User: The target is a bacterial DUF5615 domain-containing protein: MSIKFLLDENIPYALIDLLESRGFTVMHLKRIGKGGIRNGEVYEFAEKNKMWIITRDADFQNIKKFNTYNVAGIILIKLTLTKTDYLLKSLKRFLDKYNDKLSEKRLIIVEDYVVRVY

The starting design is a 64-residue minibinder: QALSYKEALALVKEKIKEALGIQDVDEESILDFMLLEDGKERTLRIIYRQDKKEKTLTIDISFQ

Backbone model:
Amino acid sequence: MSIKFLLDENIPYALIDLLESRGFTVMHLKRIGKGGIRNGEVYEFAEKNKMWIITRDADFQNIKKFNTYNVAGIILIKLTLTKTDYLLKSLKRFLDKYNDKLSEKRLIIVEDYVVRVY
Amino acid sequence: QALSYKEALALVKEKIKEALGIQDVDEESILDFMLLEDGKERTLRIIYRQDKKEKTLTIDISFQ
């Protein structure tokens, strides 16, 4: 089954191309007209469609909410630099080595030099 | 808290010395690194230049 990603509105569109080139299905909240919806609505949309959420919003690291919703998983971006190229490099580095971590429901936090899996 | 660049680099240099059996590591040869933490699993991946070639070193440091 192909892994599906739901990109939060503040995630650069360039990540769509990266993920699609890796064979993933990708939706971006802003492109589907759902920019600015509440975090609970993001959880519900991802749960309905069994998607991994990619976001910069630290509210998504709440483990109680994570365990409540049956989403495919969450990747939280906690990089110190906001440049698109830096985000792409960081995600590419993770996907190249640890793609197998996406096979189960996980909360993954991507930092500058560390990736934390819960 | 987030691992500082200086702390991460020091760890990387020590692991390269151990893995390659060498006494000195040129910091400019270290091109990239990342630490994965998954429960008790801690894995350090390093990309470095040796003899003008890029090489990858992956080290399990779970008990360190």

How does it sit on the target?

Expert: The binder's first strand pairs with a target strand, with Leu35 and Glu37 making backbone hydrogen bonds to the target's Tyr113, Val115 and Val117. Binder Met34 and Leu36 rest against target Tyr98 and Val115, while binder Tyr5 and Phe33 lie on target Tyr113. The binder's Asp32, Glu37, Asp38 and Glu41 form salt bridges with basic target residues. All structures and outcomes here come from models and have not been checked by experiment.

User: What does the mutation A2S do?

Expert: Computed binding is about the same, so the starting design remains the incumbent. In the binder's opening loop, Ala2 only grazes target Glu111. Ser2 hydrogen-bonds to target Arg116, but binder Leu3 leaves target Val114, possibly offsetting that gain.

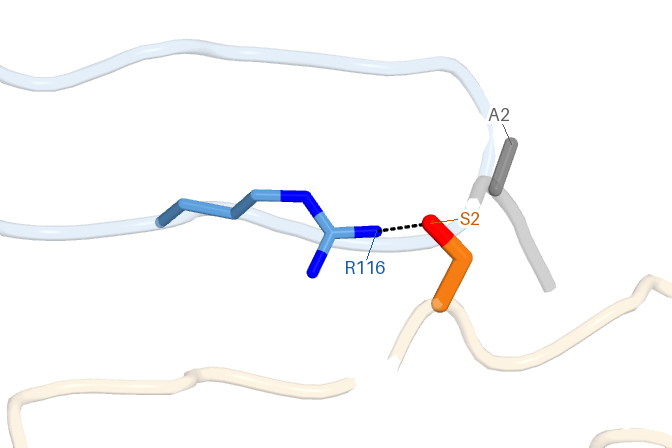
A2S near target Arg116, with the old binder laid onto the new pose, the old side chain gray, the new one orange and target residues blue. These views use one predicted model apiece and draw its polar contacts as dashes; the text counts only contacts that most of the models share.

User: What about L36Q+D38E, on the first strand?

Expert: This variant comes out far behind in the prediction. Gln36 keeps target Tyr98 but loses Val115. Glu38 bridges to target Lys101 and Arg106, while binder Glu41 loses its bridge to Lys101. A polar amide may suit the hydrophobic patch poorly, though the two mutations are not separated here.

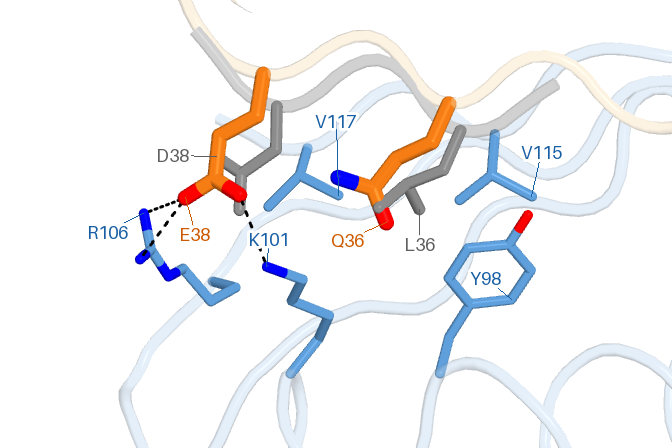
L36Q+D38E with target Tyr98, Lys101, Arg106, Val115 and Val117.

User: And L36V+R45N?

Expert: Computed binding goes up, making this the incumbent. Val36 sits against target Phe94 and Tyr98, where leucine touched Tyr98 and Val115. On the second strand, Arg45 lay against target Lys97, whereas Asn45 contacts and hydrogen-bonds to Tyr98. Binder Met34 also gains target Phe94, and binder Thr58 hydrogen-bonds to Lys97. Valine suits strands, and removing a positive charge beside lysine could help, but neither mutation can claim the credit alone.

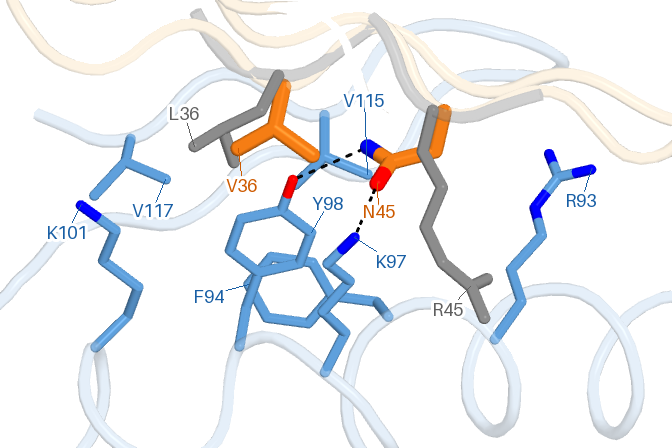
L36V+R45N with target Arg93, Phe94, Lys97, Tyr98, Lys101, Val115 and Val117.

User: How does A2S+L20G fare on that background?

Expert: It is strongly disfavored by the calculation, with no reliable placement on the target. Binder Ala2 only brushed target Arg116, and Leu20, in the binder's helix, had no lasting target contact. Since A2S was neutral earlier, glycine probably weakens the binder's own fold.

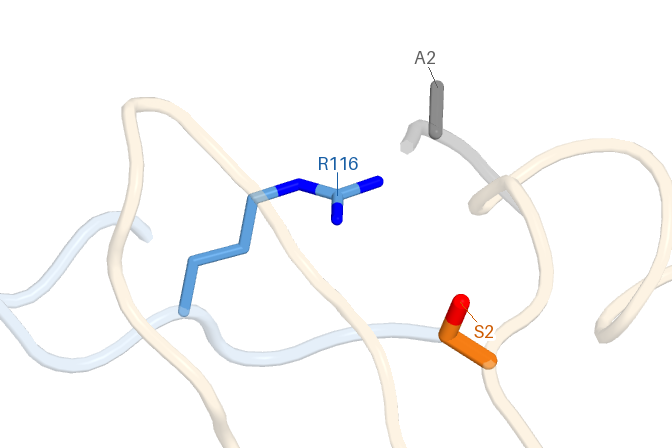
A2S near target Arg116, with the variant laid onto the earlier design's pose.

User: What happens with Y5K, in the helix?

Expert: It comes out ahead in the prediction and becomes the incumbent, keeping L36V+R45N. Lys5 lies against target Tyr113 as the tyrosine did, and binder Ala8 now touches that ring too. Lysine's flexible chain can run along an aromatic face and may let the helix settle closer.

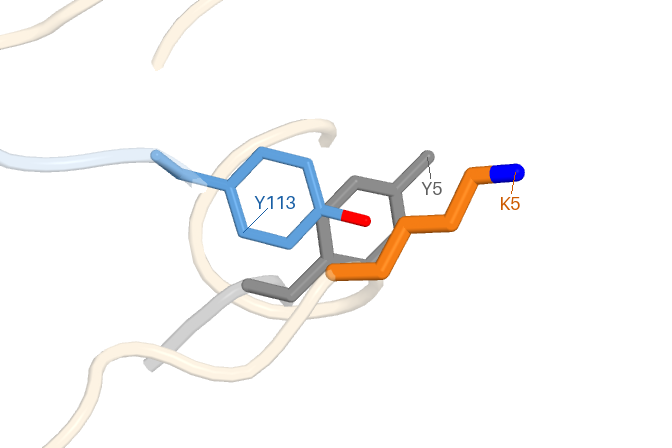
Y5K with target Tyr113.

User: And M34F?

Expert: Computed binding goes down. Binder Met34 fits among target Arg93, Phe94, Tyr98 and Val115. Phenylalanine keeps the first three but trades Val115 for Tyr113, suggesting that a rigid ring follows this surface less well than a flexible chain.

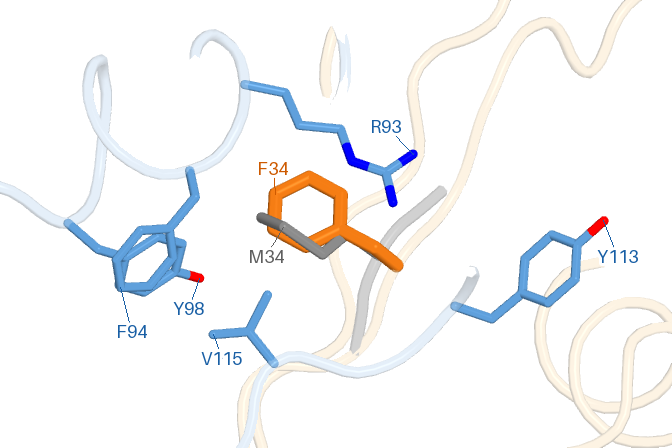
M34F with target Arg93, Phe94, Tyr98, Tyr113 and Val115.

User: What does V36P do?

Expert: The variant falls far behind in the prediction, and its position on the target becomes uncertain. Binder Val36 contacted target Phe94 and Tyr98 from between the two residues that pair with the target's backbone. Proline lacks an amide hydrogen and restricts the backbone, so it likely distorts this strand.

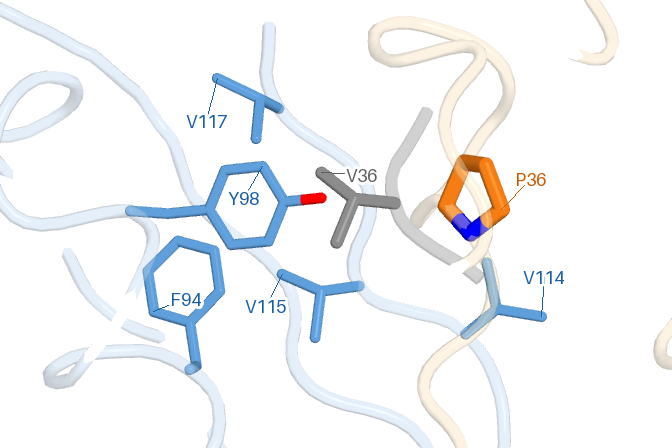
V36P, laid onto the earlier design's pose, with target Phe94, Tyr98, Val114, Val115 and Val117.

User: How about E37Y?

Expert: The calculation disfavors it. Tyr37 preserves the backbone hydrogen bonds and the contact with target Val114, but merely leans on target Arg116, where glutamate formed a salt bridge. Binder Ala8 also loses target Tyr113, and binder Val36 loses Phe94. The negative charge appears to matter here.

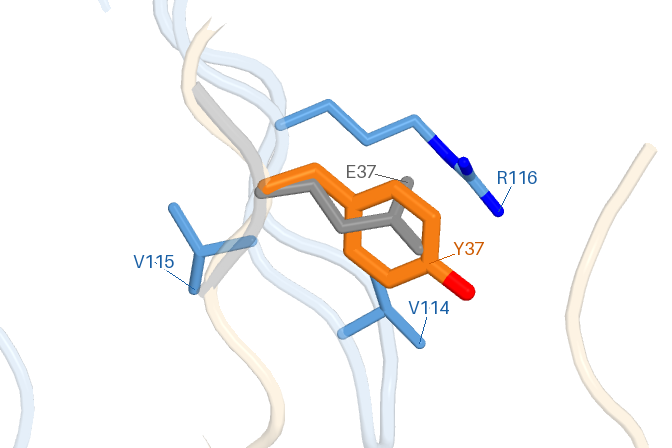
E37Y with target Val114, Val115 and Arg116.

User: What about A2S+M34F?

Expert: This pair comes out behind in the prediction. Ser2, like alanine, just skims target Glu111 and Arg116, and Phe34 again exchanges Val115 for Tyr113. Binder Ala8 loses its contact, and binder Phe33 its backbone hydrogen bond to target Arg93. The result resembles M34F alone.

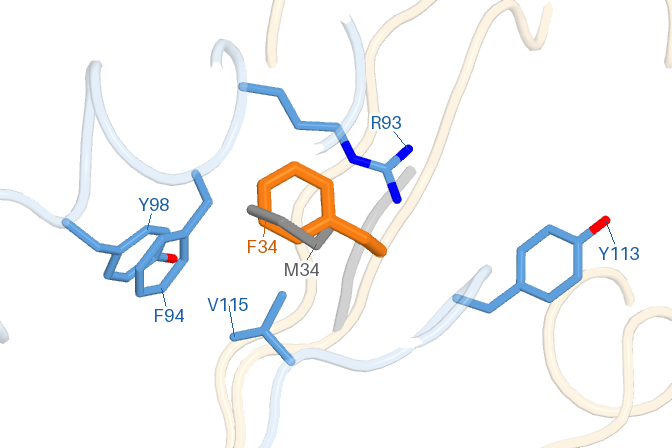
M34F with target Arg93, Phe94, Tyr98, Tyr113 and Val115.

User: And D38E by itself?

Expert: Computed binding is essentially unchanged, and the incumbent stays. Both acids bridge to target Lys101 and Arg106 and touch Val117, so the extra length seems tolerated. This points to glutamine as the likelier problem in L36Q+D38E, although the background differs.

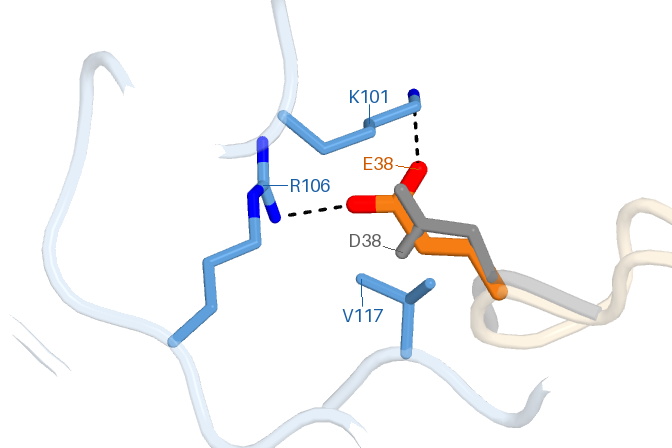
D38E with target Lys101, Arg106 and Val117.

User: What if they are combined as M34F+D38E?

Expert: Computed binding drops. Glu38 retains both salt bridges, Phe34 once more loses target Val115, and binder Asn45 loses a hydrogen bond to target Lys97. Given the single mutations, phenylalanine is the probable cause.

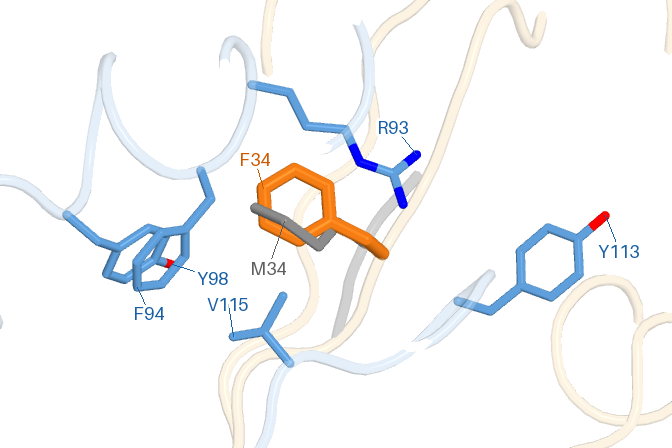
M34F with target Arg93, Phe94, Tyr98, Tyr113 and Val115.

User: What does S4L do, in the opening loop?

Expert: It is disfavored by the calculation. Binder Ser4 grazed target Tyr113, while leucine finds no consistent partner. Binder Gln1, Leu3 and Ala8 lose their contacts with target Arg116, Val114 and Tyr113, respectively. Serine often caps the start of a helix, so replacing it may unsettle this segment.

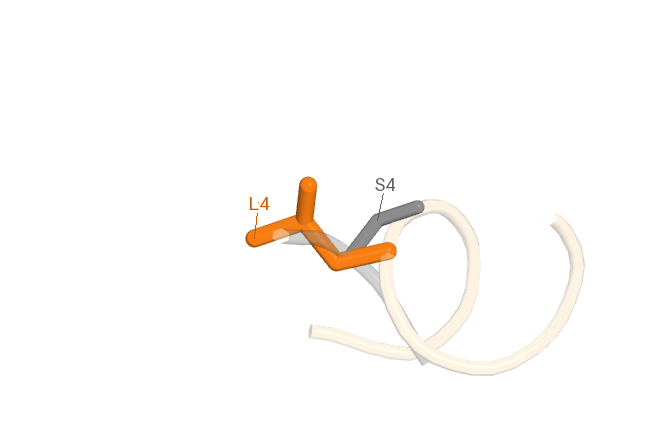
S4L, with no target residue close enough to be drawn.

User: And Q1M+F33L?

Expert: The prediction puts it behind the incumbent. Met1 keeps the backbone hydrogen bond to target Arg116. Leu33, like phenylalanine, touches target Tyr113 and makes a backbone hydrogen bond to Arg93. These unchanged contacts do not explain the decline.

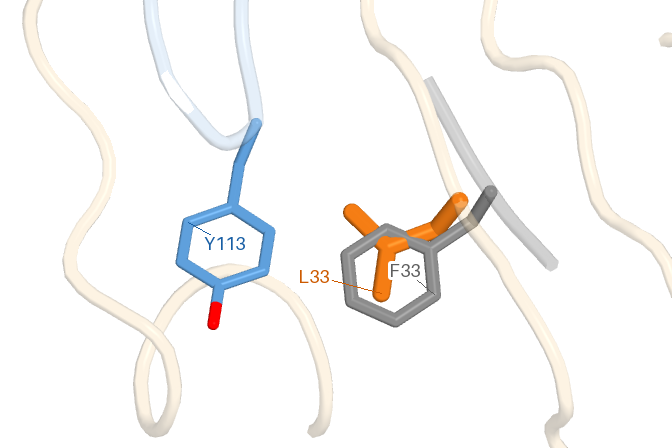
F33L with target Tyr113.

User: How does L3N+V36Y fare?

Expert: Computed binding goes down sharply. Asn3 gives up leucine's hydrophobic contact with target Val114. Tyr36 reaches target Tyr98, Lys101, Val115 and Val117 but loses Phe94, and binder Asp38 loses its bridge to Lys101. Binder Gln1 and Ala8 also detach. The polar loop residue, the bulky ring or both could be responsible.

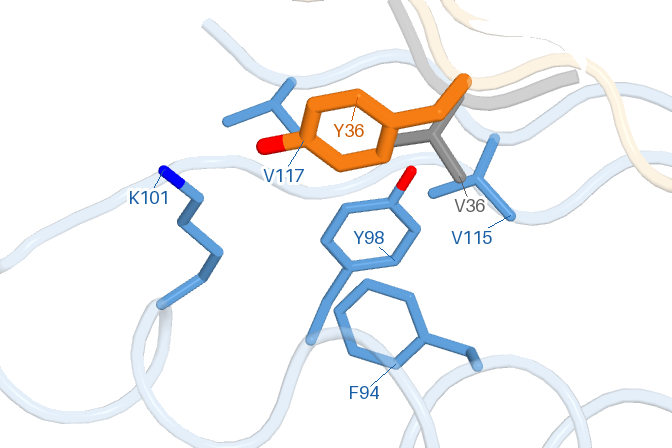
V36Y with target Phe94, Tyr98, Lys101, Val115 and Val117.

User: What about D38P+N45H?

Expert: The calculation heavily disfavors it and gives no dependable pose. The mutations remove the acid that bridged to target Lys101 and Arg106, and the amide that hydrogen-bonded to target Lys97 and Tyr98. Proline may also bend the pairing strand, but each mutation's share is unknown.

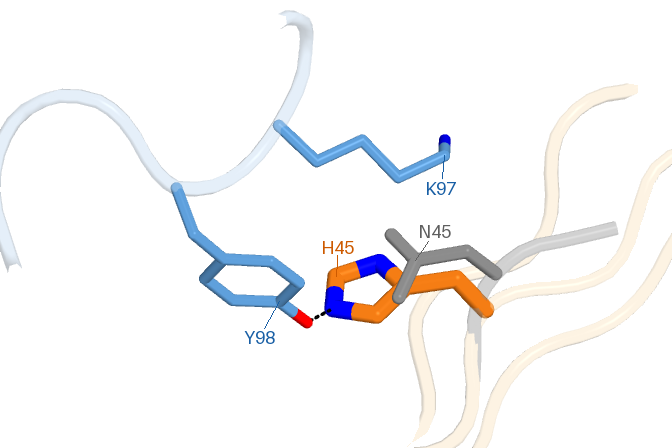
N45H with target Lys97 and Tyr98.

User: And K5R+V36E?

Expert: It comes out far behind in the prediction. Arg5 stays on target Tyr113. Glu36 keeps target Tyr98 and gains a salt bridge to Lys101, but loses Phe94. Binder Met34 shifts off Phe94 toward Tyr113 and Val114, binder Asp38 loses Arg106, and binder Phe33 loses its hydrogen bond to Arg93. A charge at the hydrophobic patch is the likelier cause, though neither mutation appears alone.

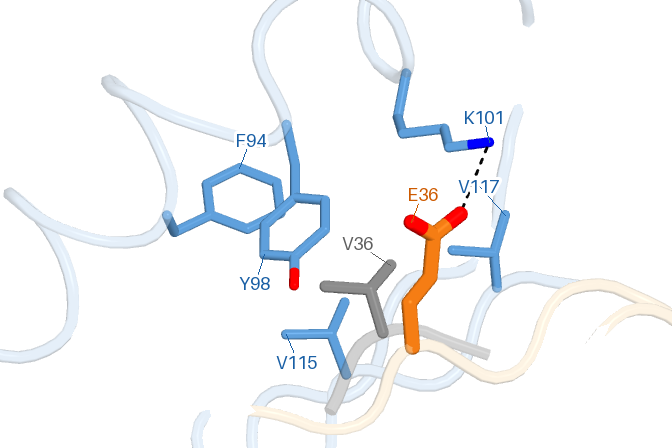
V36E with target Phe94, Tyr98, Lys101, Val115 and Val117.

User: Which design is best overall?

Expert: The one carrying Y5K+L36V+R45N comes out far ahead of the start in the prediction, with a confidently modelled interface. Its sequence is: QALSKKEALALVKEKIKEALGIQDVDEESILDFMLVEDGKERTLNIIYRQDKKEKTLTIDISFQ

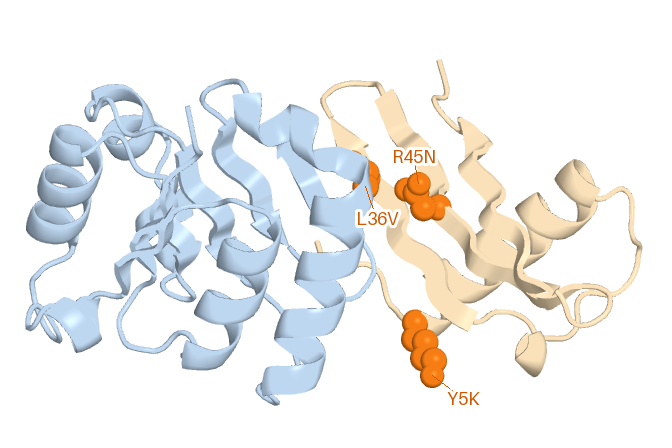
The final complex, with the target pale blue, the binder pale orange and side chains that differ from the start as orange spheres.

User: So what does this target want from a binder?

Expert: The predictions favor a regular strand that pairs with target Tyr113, Val115 and Val117 through binder positions 35 and 37. Facing the target's Phe94 and Tyr98, they favor flexible methionine at binder position 34 and compact, hydrophobic valine at 36. Acids suit the basic rim, with binder Glu37 meeting target Arg116 and either aspartate or glutamate at 38 meeting Lys101 and Arg106.

Binder Asn45, favored together with Val36, supplies a neutral hydrogen-bonding group for target Lys97 and Tyr98. Binder Lys5 and Ala8 cover target Tyr113, and Leu3 covers Val114, with Ser4 apparently holding that segment in place.

The predictions argue against proline in the pairing strand, phenylalanine at 34 and loss of the acid at 37. Less directly, because these came in pairs, they discourage polar, charged or bulky aromatic residues at 36 and glycine at 20 in the binder's helix.